Researcher: The target is a carboxypeptidase regulatory-like domain-containing protein from Thermaceae.

Its sequence is: MRPMQALLALGILLTLGACGGGGGGGFSGTVTAPAGATVQGTVVLACFYLAATDSCDQDKSKTTSINTSGRSGNFSIEGLAAGDYVIVAQNEAQGLIGIYLDSQGNPAIVKPPRSGINIQLVQP

The starting minibinder is: NYNGQPAEDEEGRTPDLIEALFMFHRVFEEATEKVYREQPGIENFSSEEIFIMIWNVALKEFIRELAAANARHAAAAQ

Modeller: All structures and outcomes here are computed rather than measured, with each edit's effect inferred from a predicted interface.

Researcher: Compared with the starting design, does tyrosine in place of the binder's Phe62 improve binding?

Modeller: No, predicted binding is on a par, so the start remains the current lead. Phe62, on helix 2, rests against the target's Ile99, Leu101 and Pro107. Tyrosine keeps Ile99 and Pro107 but loses Leu101. Either ring seems to suit this nonpolar patch, and the hydroxyl brings no evident benefit.

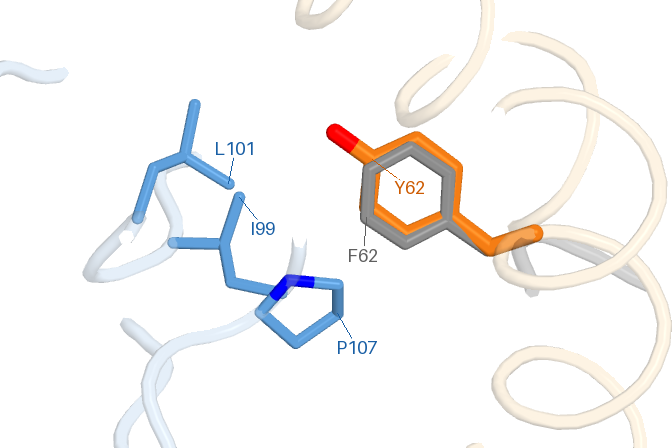
Tyrosine in place of Phe62, with the old side chain gray, the new one orange and the target's Ile99, Leu101 and Pro107 blue. Only one of the repeated predictions is pictured each time, with dashes for its possible hydrogen bonds; the text counts only contacts that most of the models share.

Researcher: Does isoleucine in place of Tyr2 make the binder stick better?

Modeller: No, modelled binding stays roughly where it was, and Tyr2 is kept. Neither side chain makes lasting contact with the target from this loop position, which probably explains the indifference.

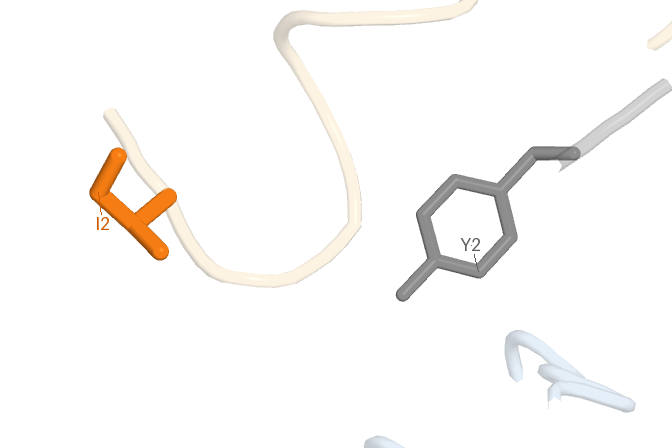
Isoleucine in place of Tyr2, with the old binder laid onto the new pose and no target residue near enough to draw.

Researcher: Will valine in place of Leu59 let the binder engage the target more strongly?

Modeller: No, less strongly in the prediction, so leucine stays. Leu59 reaches from helix 2 to the target's Tyr49, Asp54 and Ser55. The variant cannot be placed reliably, leaving its contacts unknown. Valine is shorter and branches near the backbone, so it may both fall short of that surface and suit the helix less well.

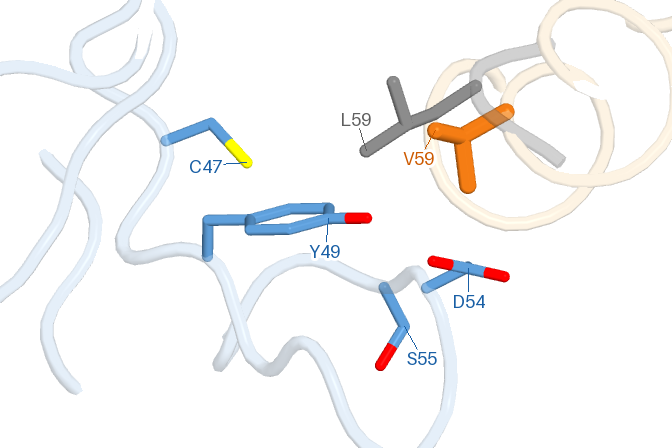
Valine in place of Leu59, with the target's Cys47, Tyr49, Asp54 and Ser55.

Researcher: Does methionine in place of the binder's Asn56 compromise binding relative to the current lead?

Modeller: Yes, it is predicted to, and the edit is dropped. Asn56, on helix 2, lies against the target's Ser55 and Cys56 and hydrogen-bonds to the Cys56 backbone. Methionine lacks the amide suited to that bond. This is a plausible cause, though the variant's pose is too uncertain to confirm it.

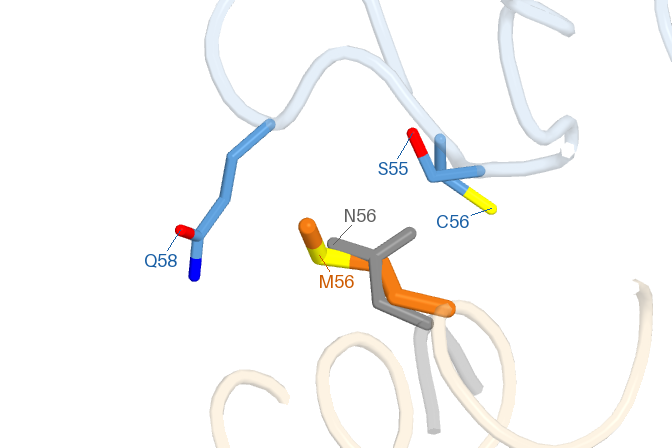
Methionine in place of Asn56, with the target's Ser55, Cys56 and Gln58.

Researcher: Against the current lead, does the variant with histidine in place of Asn70 bind better?

Modeller: No, computed binding is comparable, so Asn70 remains. From helix 2, it hydrogen-bonds to the target's Asn106, which histidine only grazes. That bond appears to contribute little in this design.

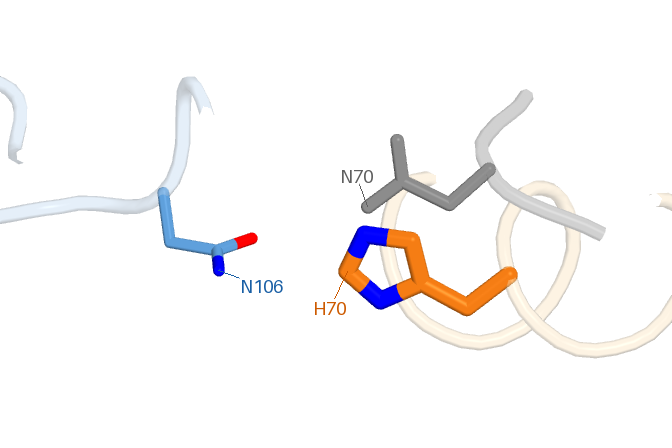
Histidine in place of Asn70, with the target's Asn106.

Researcher: Does histidine in place of Leu66 help the binder stick?

Modeller: No, predicted binding hardly moves, and the current lead stands. Leu66, on helix 2, leans on the target's Pro107. Histidine instead sits against the target's Gly105, hydrogen-bonding to its backbone and to Asn106. The new polar contacts may simply offset the lost nonpolar one.

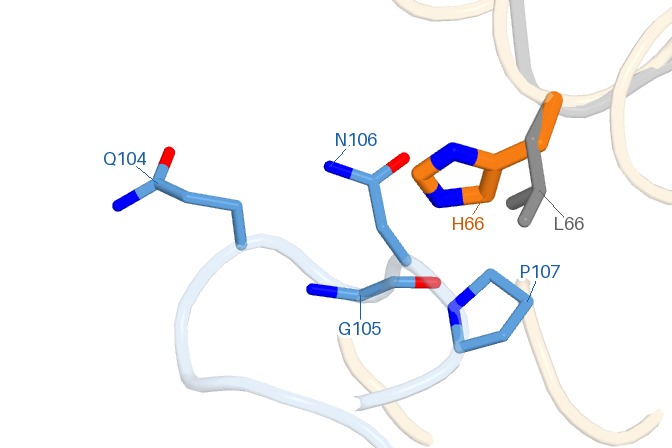
Histidine in place of Leu66, with the target's Gln104, Gly105, Asn106 and Pro107.

Researcher: Will aspartate in place of Leu66 make the binder engage more strongly?

Modeller: No, it is expected to engage about as strongly, and is not carried forward. The short, acidic side chain meets the target's Asn106 instead of Pro107, while the backbone of the binder's Glu49 gains a hydrogen bond to the target's Gln58. Leucine's contact again looks replaceable.

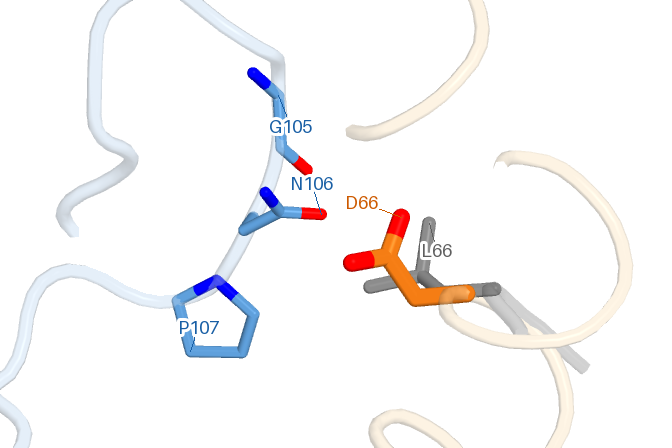
Aspartate in place of Leu66, with the target's Gly105, Asn106 and Pro107.

Researcher: Does serine in place of the binder's Phe28 compromise binding?

Modeller: No, it matches the current lead in the prediction, and Phe28 stays. The ring, on helix 1, covers the target's Gln90 and Ile97, whereas serine reaches only Ile97. Shedding so much side chain without a clear cost suggests that this ring is dispensable.

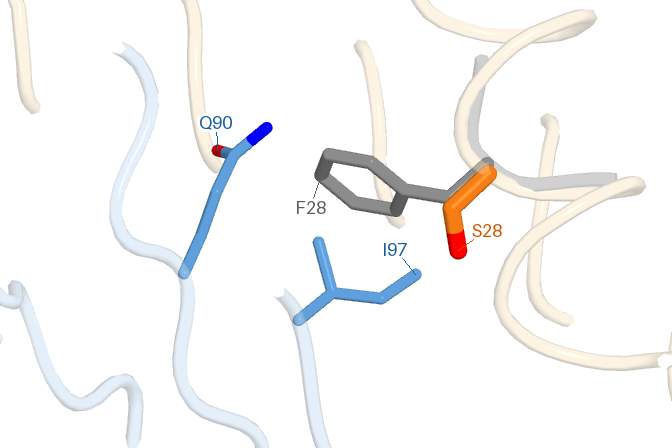
Serine in place of Phe28, with the target's Gln90 and Ile97.

Researcher: Compared with the current lead, does arginine in place of the binder's Leu66 improve binding?

Modeller: Yes, predicted binding improves greatly, and this variant becomes the current lead. Arginine trades leucine's contact with the target's Pro107 for Gly105 and Asn106, and hydrogen-bonds to the backbones of Gln104 and Gly105. Its long side chain ends in a group rich in hydrogen-bond donors, which may bridge backbone carbonyls in a way that histidine and aspartate do not. Elsewhere, the binder's Phe22 and Leu59 gain contacts with the target's Val122 and Pro107, respectively.

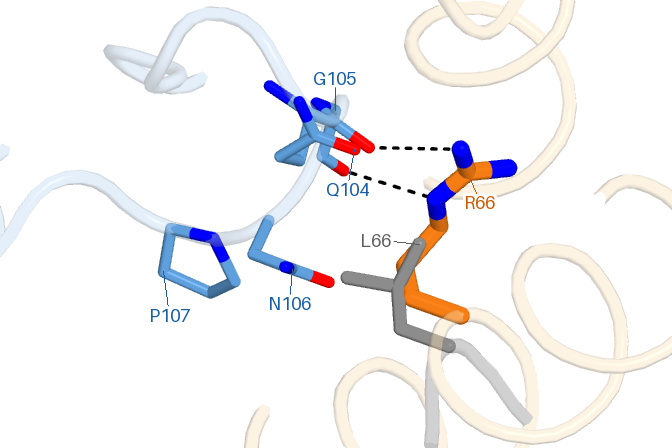
Arginine in place of Leu66, with the target's Gln104, Gly105, Asn106 and Pro107.

Researcher: Does phenylalanine in place of Glu10 make the binder stick better?

Modeller: Yes, modelled binding is far better, and Phe10 joins Arg66 in the current lead. Glu10, in a loop, has no stable partner on the target, while the ring settles against the target's Gln120 and Val122, plausibly shielding nonpolar surface from water. The pose also shifts: the binder's Asp9 gains a salt bridge with the target's Arg71, and the binder's Leu21 leaves Gln120. The benefit may therefore extend beyond the ring's own contacts.

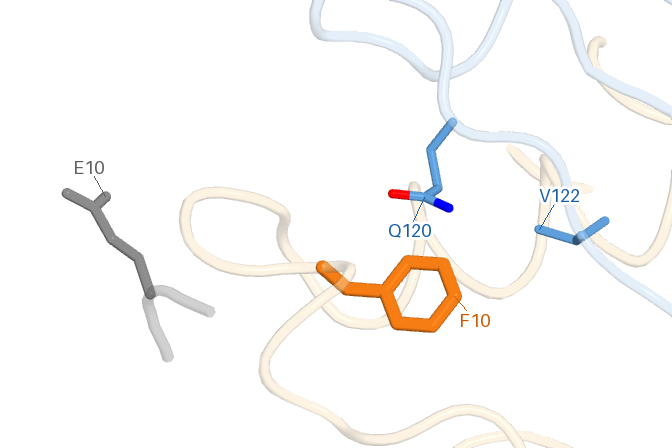
Phenylalanine in place of Glu10, with the target's Gln120 and Val122 and the old binder laid onto the new pose.

Researcher: Will arginine in place of Asp16 strengthen the binder's hold?

Modeller: No, the predicted hold is about as strong, so Asp16 stays. Both residues merely brush the target's Gln104 from helix 1, which may be why reversing the charge matters little. The binder's Leu17 picks up the target's Ser103 without evident benefit.

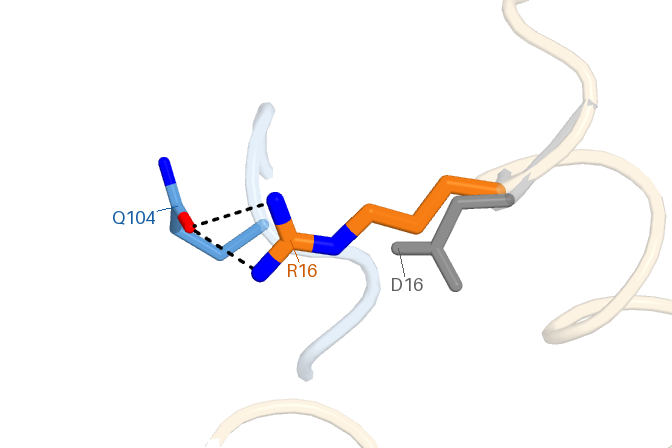
Arginine in place of Asp16, with the target's Gln104.

Researcher: Does leucine in place of the binder's Ile52 weaken binding?

Modeller: No, computed binding matches the current lead, which is retained. Both isomers touch the target's Leu45 and Gln58 from helix 2, so the branching seems unimportant. The binder's Trp55 adds contacts with the target's Cys47, Cys56 and Val86, to no clear effect.

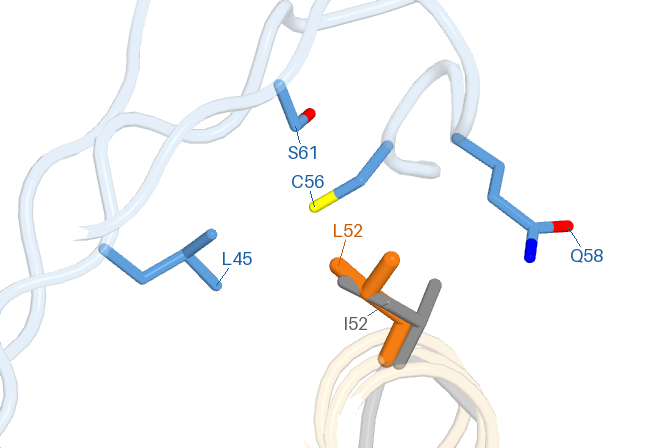
Leucine in place of Ile52, with the target's Leu45, Cys56, Gln58 and Ser61.

Researcher: Is binding better than the current lead's with asparagine in place of the binder's Phe22?

Modeller: No, predicted binding declines sharply, so Phe22 is kept. Its ring, on helix 1, lies on the target's Val122, whereas asparagine only skims Gln123. The binder's Phe10 also loses the target's Gln120. New contacts from the binder's Glu48 and Phe51 do not compensate, suggesting that nonpolar cover around Val122 matters.

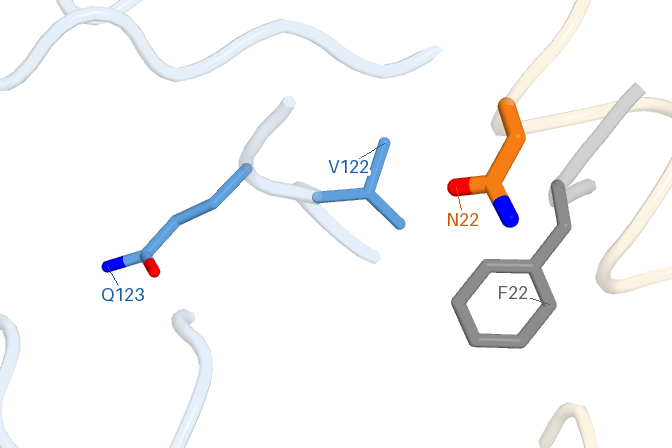
Asparagine in place of Phe22, with the target's Val122 and Gln123.

Researcher: Does the binder stick better with alanine in place of Ile52?

Modeller: No, expected binding stays about level, and Ile52 remains. Alanine keeps the target's Gln58 but loses Leu45, and contact with the target's Ser55 passes from the binder's Asn56 to its Leu59. Together with the leucine variant, this suggests that position 52 tolerates changes in both size and shape.

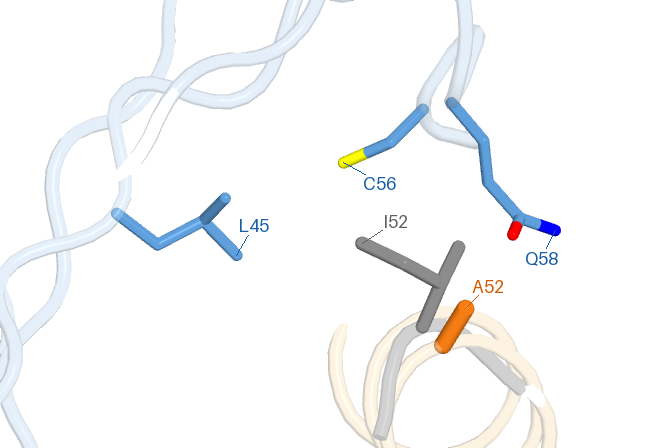
Alanine in place of Ile52, with the target's Leu45, Cys56 and Gln58.

Researcher: Will asparagine in place of Asp16 let the binder engage more strongly?

Modeller: No, about as strongly by prediction, so the edit is left out. Aspartate's glancing contact with the target's Gln104 becomes a hydrogen bond to that residue's backbone. The binder's Asn56 also settles against the target's Cys56, and the binder's Lys60 bonds to the backbone of the target's Thr53. The contacts do not explain why these additions bring no gain.

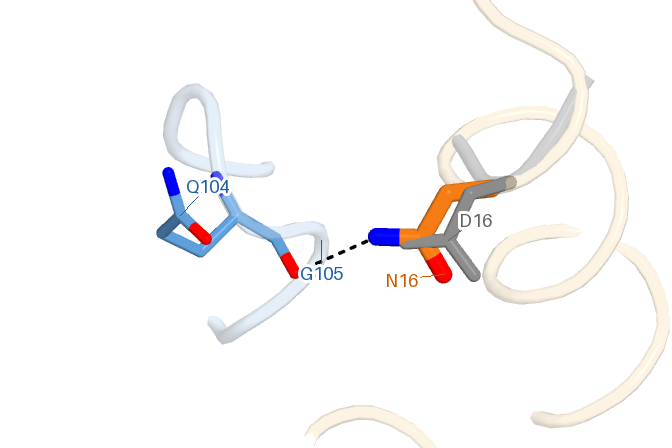
Asparagine in place of Asp16, with the target's Gln104 and Gly105.

Researcher: Does tyrosine in place of the binder's Arg66 compromise binding?

Modeller: Yes, the predicted loss is large, and arginine stays. Tyrosine lies along the target's Gln104, Gly105 and Asn106 and keeps the hydrogen bond to the Gln104 backbone, but loses the bond to Gly105. The binder's Ile63 also parts from the target's Pro107. Among the residues tried here, only arginine bonds to the backbone at both Gln104 and Gly105, which may account for its advantage.

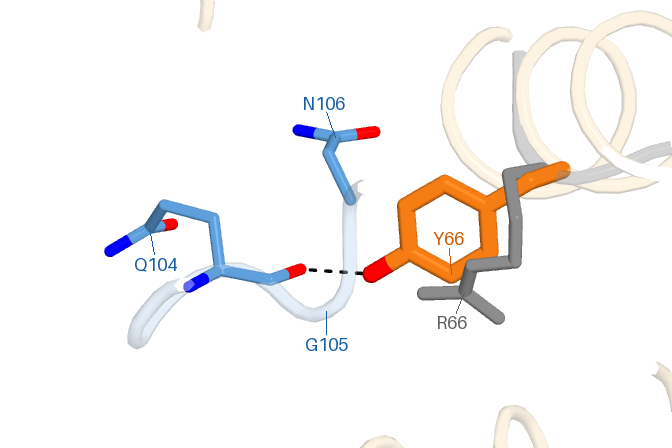
Tyrosine in place of Arg66, with the target's Gln104, Gly105 and Asn106.

Researcher: Compared with the current lead, does leucine in place of the binder's Trp55 improve binding?

Modeller: Yes, modelled binding improves, making this variant the current lead. Trp55, on helix 2, contacts the target's Leu45 and Val88 before the edit. Leucine keeps Val88 and exchanges Leu45 for Cys47 and Cys56. The binder's Glu48 now touches and hydrogen-bonds to the target's Thr63, and the binder's Glu49 backbone bonds to the target's Gln58. The smaller side chain may let the helix seat better against the target's strands.

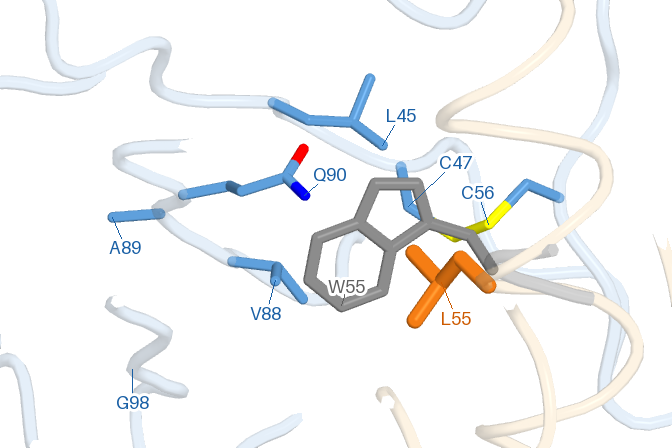
Leucine in place of Trp55, with target residues including Leu45, Cys47, Cys56 and Val88.

Researcher: Which design ranks best overall?

Modeller: The one combining arginine in place of Leu66, phenylalanine in place of Glu10 and leucine in place of Trp55. It is predicted to bind far better than the start, and its interface is modelled with confidence.

Its sequence is: NYNGQPAEDFEGRTPDLIEALFMFHRVFEEATEKVYREQPGIENFSSEEIFIMILNVALKEFIRERAAANARHAAAAQ

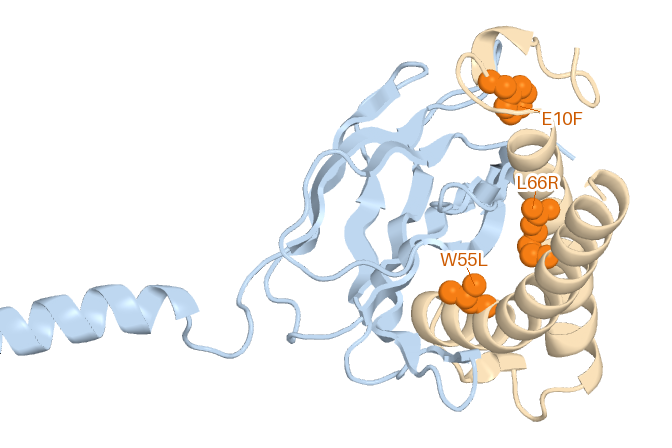
The final complex, with the target pale blue, the binder pale orange and the side chains that differ from the start as orange spheres.

Researcher: What does this target want from a binder?

Modeller: The predictions favor nonpolar contact across its strands, flanked by hydrogen bonds to its backbone. On the binder's helix 2, that means leucine over tryptophan at 55, leucine at 59, asparagine at 56 for the target's Cys56 backbone, and arginine at 66 for the target's Gln104 and Gly105. Around the target's Val122, they favor phenylalanine at binder positions 10 and 22. The binder's Phe24, His25 and Phe51 also sit in the interface, though no variant tests them.

Binder positions 2, 16, 28, 52, 62 and 70 tolerate the edits tried, and an added contact alone does not ensure better predicted binding. The predictions argue against valine at 59, methionine at 56 and, most strongly, asparagine at 22 or tyrosine in place of Arg66.